# Designing a nanobody against an XRE family transcriptional regulator

The target is a bacterial XRE family transcriptional regulator: MSRELQNSPDILARAFGDVLRSVRKERGLSQEELGDESGYHRTYVSLLERGLKSPSLQTIFQLAHALNTPPSKLLADVEGVMREMTP

The starting nanobody, numbered sequentially along its chain: QVQLQESGGGLVQPGGSLRLSCAASGSISSILAMGWYRQTPGNQRELVATILSSGDIRYADSLKGRFTISRENAENTVYLQMNSLKPEDTAIYYCKYLFRLPSRGPEDYWGQGTQVTVSS

The predicted pose of the binder on its target:
């Protein structure tokens, strides 16, 4: 069942989660493998991917490094998804 | 390069239904979102519905309950089921995909549009 998108504080976390999951899958990594490489537990990775936690700037950089992608590119993808989510 | 092809438009009577399809072909990168927009003469394109790679869906407020966006797993195809059509739904319907690109920010790709006309 699809979840209807909501107002601004959740939009960033949800957009980040969508992008994080997309990039992780593209790299062929499990949530546990991404966690191990980035220094986070797989449960935290899962919460981020579901948009249930907002990542810190440091978290964004550690995840981007683990995914072998520039943080700036990761955030550009997030901005793109955010455009799809805003009125 | 990627190309989008809409199909399923046409002429329908008020109260009728149509199902639009949009297939992506070519070199397909990761898809971040797929959606439908529509445009009437003299107006800007307006959002109809969008579906994210996660499956999260957003509809334009004015279309609640009549239109349903969906996608097939493992297909590069997005659908729009339009029910209870009204004359004000007459427009060109465009699909749009948001692709993740390897070395730069994501890009929007648009189809060429399919006409939907609701008239008796």
């Amino acid at each position: 069942m699809s979840r209807e998108l909501q107002n601004s504080p959740d939009i960033l976390a949800r957009a980040f989660g969508d992008v994080l999951r997309s990039v992780r899958k593209e790299r062929g990594l499990s949530q546990e493998e991404l966690g191990d490489e980035s220094g986070y537990h797989r449960t935290y990775v899962s919460l981020l991917e579901r948009g249930l936690k907002s990542p810190s700037l440091q978290t964004i950089f550690q995840l981007a490094h683990a995914l072998n992608t520039p943080p700036s590119k990761l955030l550009a993808d997030v901005e793109g998804v955010m455009r799809e989510m805003t009125p | 390069q990627v190309q989008l092809q809409e199909s399923g438009g046409g002429l329908v009577q008020p109260g009728g239904s149509l199902r639009l399809s949009c297939a992506a072909s070519g070199s397909i990168s990761s898809i971040l979102a797929m959606g439908w927009y529509r445009q009437t003469p003299g107006n800007q394109r307006e959002l109809v519905a969008t579906i994210l790679s996660s499956g999260d869906i957003r509809y334009a407020d004015s279309l609640k309950g009549r239109f349903t966006i969906s996608r097939e797993n493992a297909e590069n195809t997005v659908y729009l089921q339009m029910n209870s059509l009204k004359p004000e739904d007459t427009a060109i319907y465009y699909c749009k995909y948001l692709f993740r690109l390897p070395s730069r920010g994501p890009e929007d790709y648009w189809g060429q549009g399919t006409q939907v006309t609701v008239s008796s």

All structures and binding outcomes here are computational predictions, and none comes from an assay.

## CDR2 and the target's tail

What happens when the starting nanobody, our first parent, receives I57R, R58E and P106H? The mutant ranks far worse, and the model cannot place it reliably. In the parent, binder R58 hydrogen-bonds to the backbone of target T86, I57 touches target S2, and P106 rests on target A76 and D77. Reversing the charge at 58 may hurt, but the mutations cannot be separated.

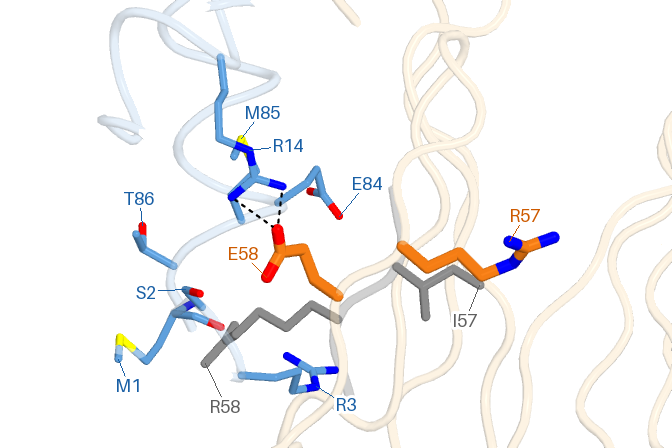
R58E and I57R near target S2, R14, M85 and T86, with old side chains gray, new ones orange and target residues blue. The close-ups each come from a single predicted structure, whose polar contacts are dashed; the text counts only contacts that most of the models share.

How do S54R, I57V, S103D and P106A fare? They are predicted to impair binding. Binder S54 hydrogen-bonds to target D18; arginine makes a salt bridge there instead, but approaches the positive target residues R14 and R21, which may offset the gain. Binder S53 also loses its hydrogen bond to target S22.

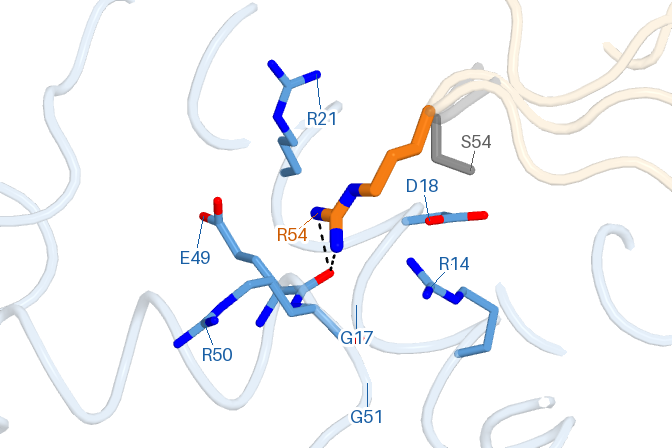
S54R among target R14, D18, R21 and E49.

And if the mutations are T50H, R58K, S103T and D108H? This mutant ranks far worse. Binder T50 hydrogen-bonds to target E84, and H50 bonds to that residue's backbone. K58 keeps arginine's charge but only grazes the target's tail, losing the bond to T86. Removing binder D108's negative charge beside target E84 does not rescue the combination.

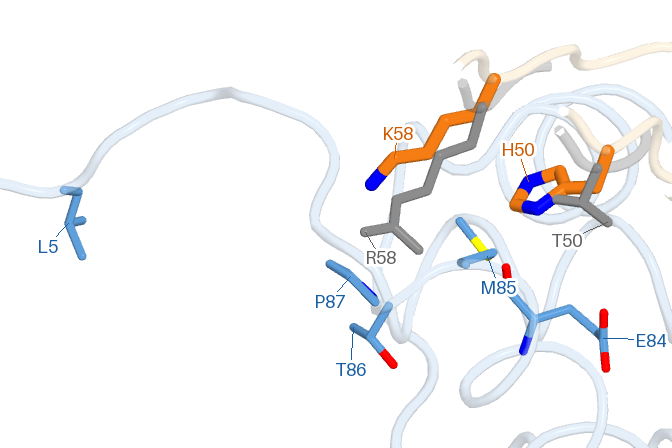
R58K and T50H beside target E84, M85, T86 and P87.

## The edges of CDR1 and CDR3

What do S30G and L101F do together? They are predicted to improve binding, and this mutant becomes the parent. The contacts do not explain why: binder position 30 still just brushes target E26, and 101 still bonds to target K73 through its backbone.

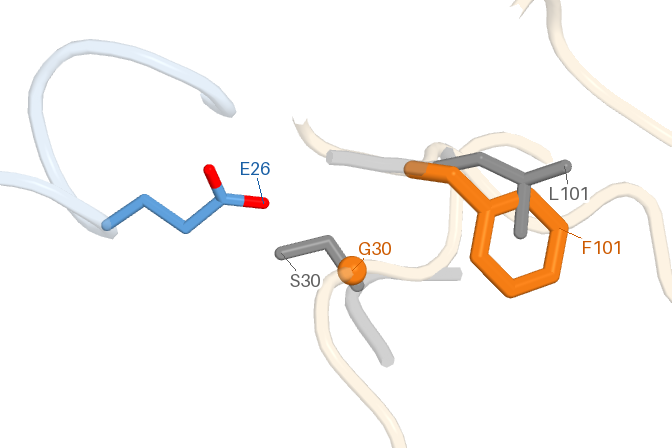
L101F and S30G, with target E26.

## Around target E84 and M85

Next, what follows from R58H with L98S? Predicted binding is greatly impaired, and no dependable placement emerges. In this parent, binder R58 lies against target M85 and bonds to its backbone, while L98 covers target G80. Histidine has less reach than arginine, and serine gives up leucine's nonpolar surface, so either could contribute.

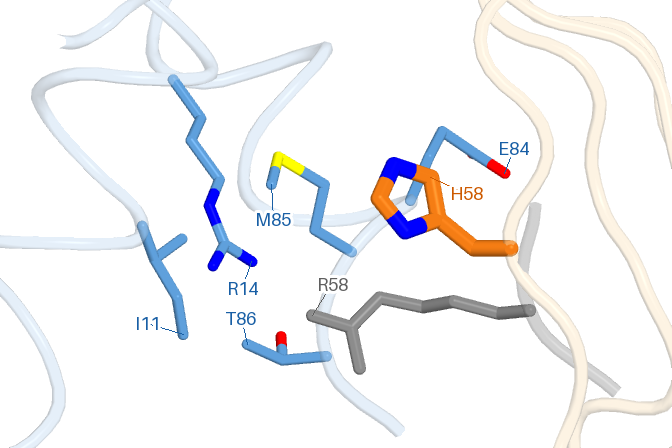
R58H near target R14, E84, M85 and T86.

Where do R58D, K96N and D108Y leave the design? It ranks far worse, again with an uncertain position on the target. Binder K96 forms a salt bridge with target E84 that neutral asparagine cannot make, and D58 brings a negative charge near the same glutamate. These costs plausibly outweigh any relief from replacing D108.

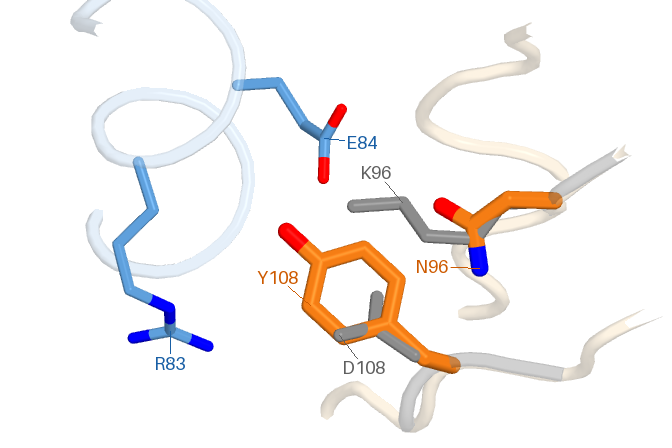
D108Y and K96N, laid onto the parent's pose, near target R83 and E84.

What about G30R, S53G, D56F and R58Y? The mutant ranks better and takes over as parent. Binder R30 gains a salt bridge to target E26. F56 trades aspartate's salt bridge with target R14 for packing against R14 and M85, and removes a negative charge near target D18. Binder Y58 stays against target M85, while G53 gives up serine's hydrogen bonds. Aromatic rings may suit this methionine-rich contact, though the credit belongs to the group.

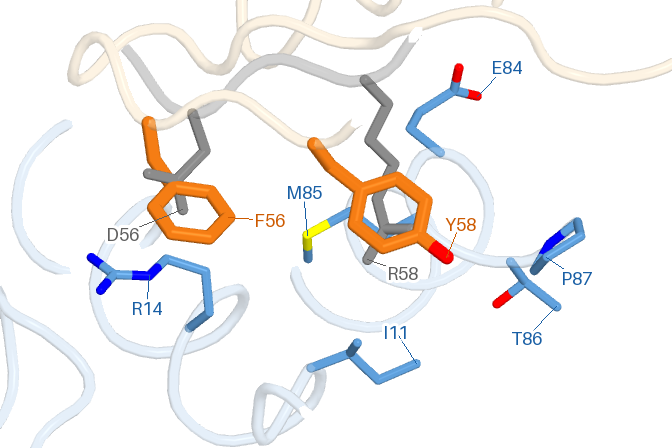
R58Y and D56F near target I11, R14, M85, T86 and P87.

## The CDR3 tip and the CDR1 loop

How does the new parent respond to F101Q, R104G and D108S? Predicted binding improves, and all three mutations are carried forward. Binder positions 101 and 104 keep their backbone bonds to target K73. S108 removes a negative charge near target E84, a possible benefit, although earlier mutants that removed it alongside other changes ranked far worse. The gain comes even as binder R30 loses its salt bridge to target E26.

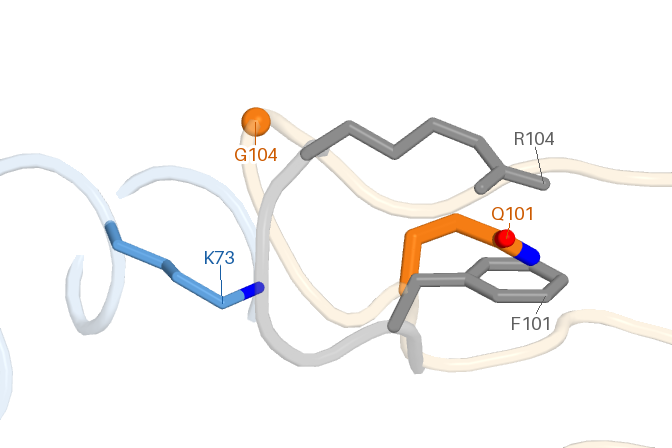
R104G and F101Q beside target K73.

What is the effect of R30L, Y58R, P102Y and P106A? Together they rank far worse. Binder L30 touches target S22 and E26, as arginine does, and adds V23, while R58 bonds to the backbone of target M85. But A106 largely loses proline's contact with target A76 and D77, and binder R100 loses its salt bridge to target E26. New contacts need not make up for old ones.

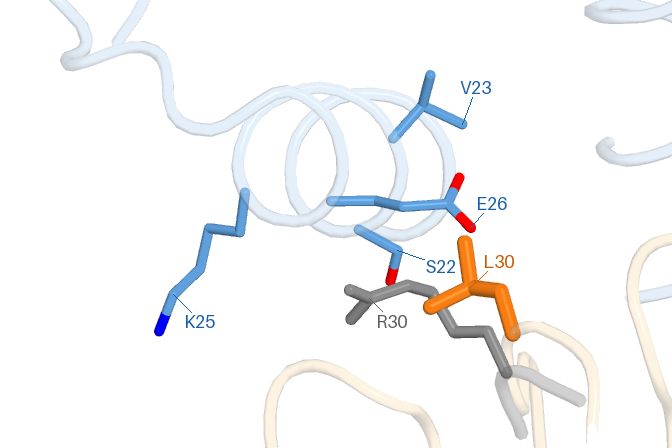
R30L beside target S22, V23, K25 and E26.

## The face over target V81 and M85

What comes of A33G, M34A, P102S and S103Y? This combination ranks better and becomes the parent. Binder G33 gives up alanine's contact with target E84, and all four new residues only skim the target. Elsewhere, binder S29 gains a backbone bond to target S22, and R30 recovers its salt bridge to target E26. Smaller residues at 33 and 34 may let CDR1 settle differently, but that is an inference.

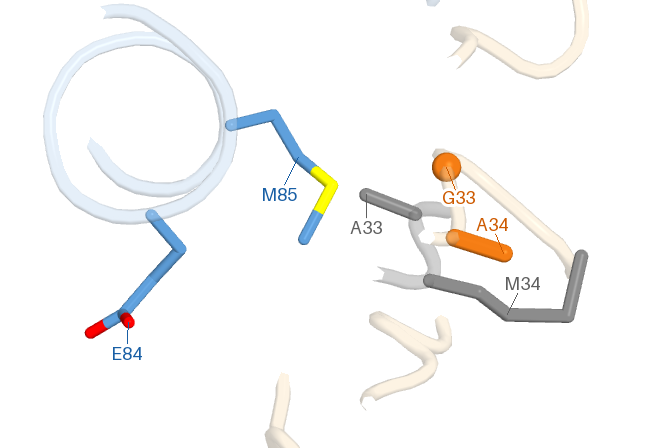
A33G and M34A near target E84 and M85.

How do L98V, Q101F and G104N compare with that parent? They are predicted to impair binding severely. Binder L98 spans target V81, E84 and M85, whereas the shorter valine misses V81. The backbone bonds from binder 101 and 104 to target K73 also disappear. Phenylalanine at 101 kept its bond in an earlier parent, so its effect probably depends on the surrounding loop.

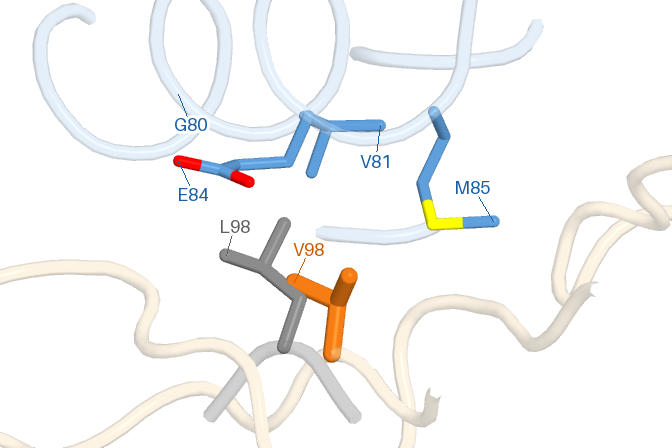
L98V facing target G80, V81, E84 and M85.

What does the model make of L52W, Y58A, G104L and P106G? It ranks them far worse. Binder W52 keeps leucine's contacts with target V81 and M85 but exchanges D18 for R14 and A15. Binder A58 loses tyrosine's hold on target T86 and P87, L104 loses the bond to target K73, and G106 retains little of proline's contact with target D77 and G80. The losses span both loops, so no single cause stands out.

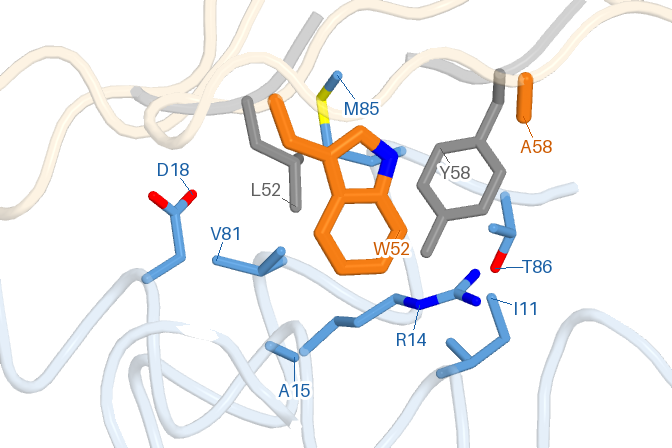
L52W and Y58A near target R14, A15, D18, V81, M85 and T86.

Now take L52I, G53D, K96R and G105E: what results? A large impairment of binding is predicted. Binder I52 leaves target D18, and D53 loses glycine's backbone bond to it while placing one acid near another. Binder R96 keeps the salt bridge to target E84, but not lysine's bond to that residue's backbone or its packing against E84 and M85. Preserving a charge does not necessarily preserve a fit.

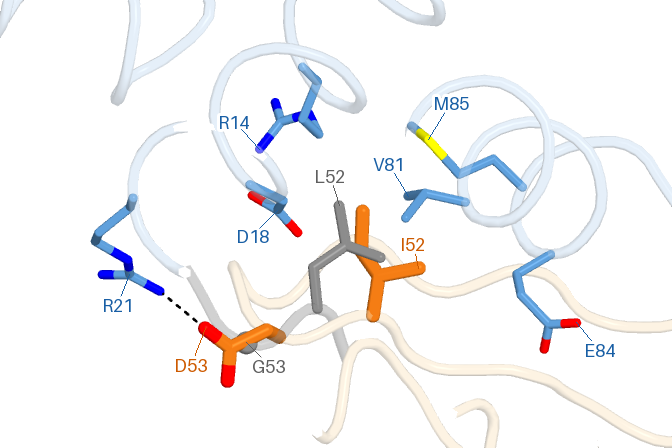
L52I and G53D near target R14, D18, R21, V81 and M85.

What if F56N, Y58Q, K96W and L98W are combined? The result ranks far worse, with no trustworthy model of the complex. The parent's rings at 56 and 58, which lie on target R14 and on T86 and P87, give way to polar amides. Tryptophans at binder 96 and 98 remove the charge partner of target E84 and may crowd the surface around V81 and M85.

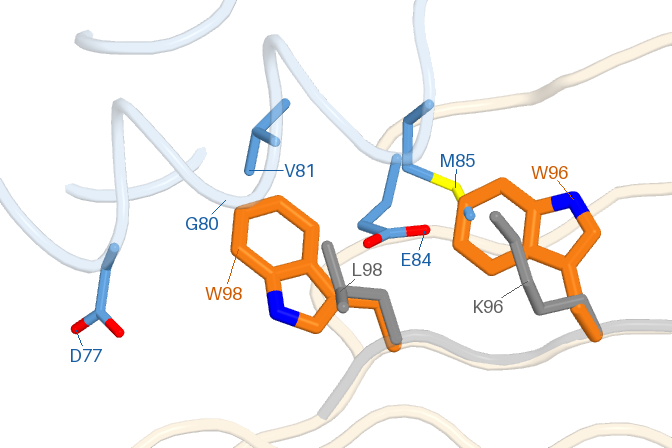
L98W and K96W, laid onto the parent's pose, facing target G80, V81, E84 and M85.

## The rim, from target S22 to P87

How does a mutant with R30Y, Y58R, Q101G and P106Y rank? Far worse, and the nanobody shifts on the target. Binder Y30 engages target D18, R21 and S22, abandoning arginine's salt bridge to E26. Binder Y106 moves off target D77 toward R83 and E84, G101 loses the bond to target K73, and R58 scarcely meets the tail. The tyrosines find partners, but apparently in a less favorable arrangement.

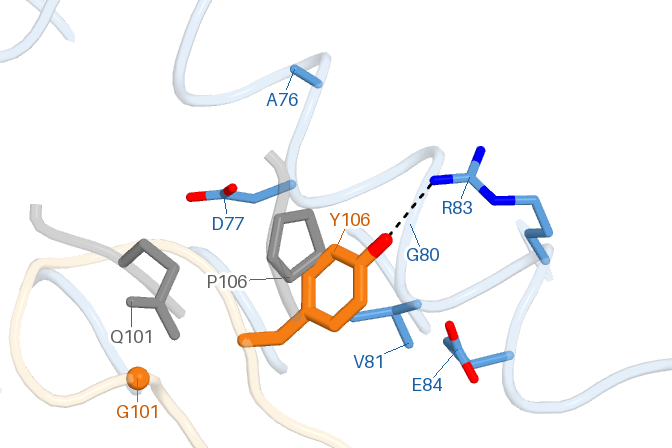
P106Y and Q101G, with target D77, G80, R83 and E84.

What changes with Y58M, R100K, P106L and S108Y? Predicted binding is much impaired. Binder R100 hydrogen-bonds to target S22, touches V23 and D77, and pairs with E26; lysine engages only D77, perhaps because it lacks arginine's broad hydrogen-bonding head. Binder M58 misses target P87 and L106 makes only glancing contact, while Y108 gains a contact with target E84.

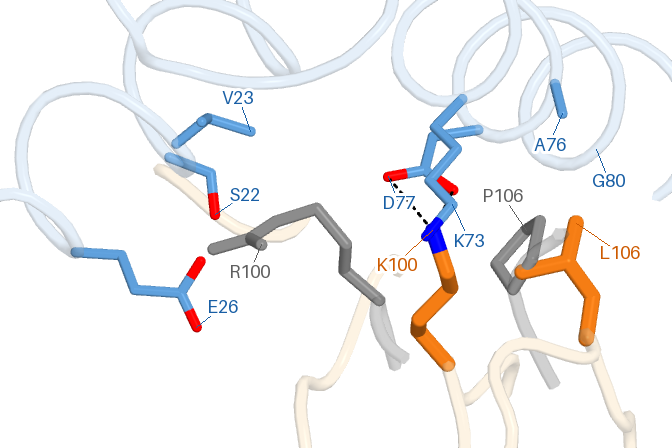
R100K and P106L near target S22, V23, E26, D77 and G80.

What happens when A34M, G53S, Y58R and S102P restore four starting residues? The mutant ranks far worse than its parent. Binder S53 still hydrogen-bonds to target D18, and positions 34 and 102 remain marginal contacts. The clearest local change is at binder 58, where arginine only brushes the tail that tyrosine lies against, though that mutation is not tested alone.

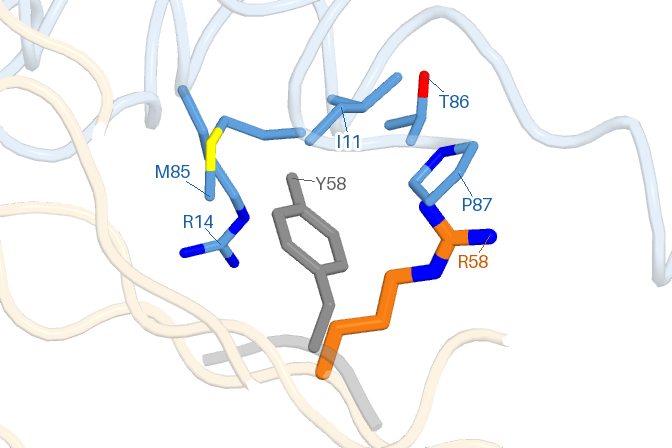
Y58R near target R14, M85, T86 and P87.

## What this target wants

The best design is the mutant that added A33G, M34A, P102S and S103Y. It ranks far better than the start, and its interface is predicted with confidence: QVQLQESGGGLVQPGGSLRLSCAASGSISRILGAGWYRQTPGNQRELVATILGSGFIYYADSLKGRFTISRENAENTVYLQMNSLKPEDTAIYYCKYLFRQSYGGPESYWGQGTQVTVSS

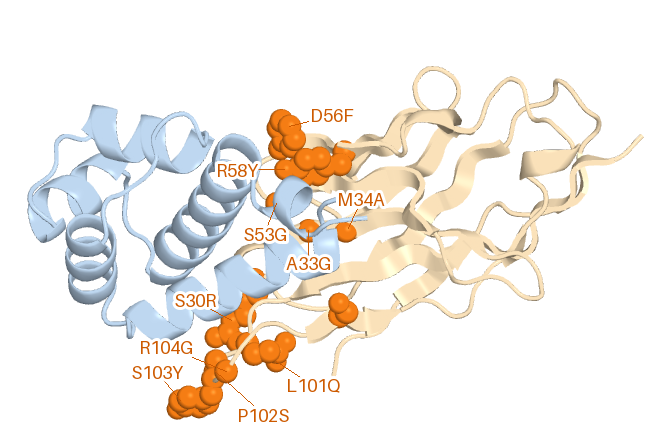
The whole final complex, with the target pale blue, the binder pale orange and side chains that differ from the start as orange spheres.

Every mutant combines several mutations, so these preferences are inferred from patterns. The predictions favor leucines at binder 52 and 98 over target V81 and M85, with aromatic F56 against target R14 and Y58 along T86 and P87. They favor positive partners for the target's glutamates: binder K96 for E84, and R30 and R100 for E26. Small binder residues, G53 and S54, hydrogen-bond to target D18. In CDR3, P106 sits on target D77 and G80, while Q101 and G104 hold target K73 through their backbones.

The predictions discourage acidic binder residues near target D18 or E84, and arginine at binder 54, between target R14 and R21. They also argue against replacing binder L52, Y58, K96, L98, R100 or P106: every mutant that does so ranks worse, even when the substitute looks chemically similar.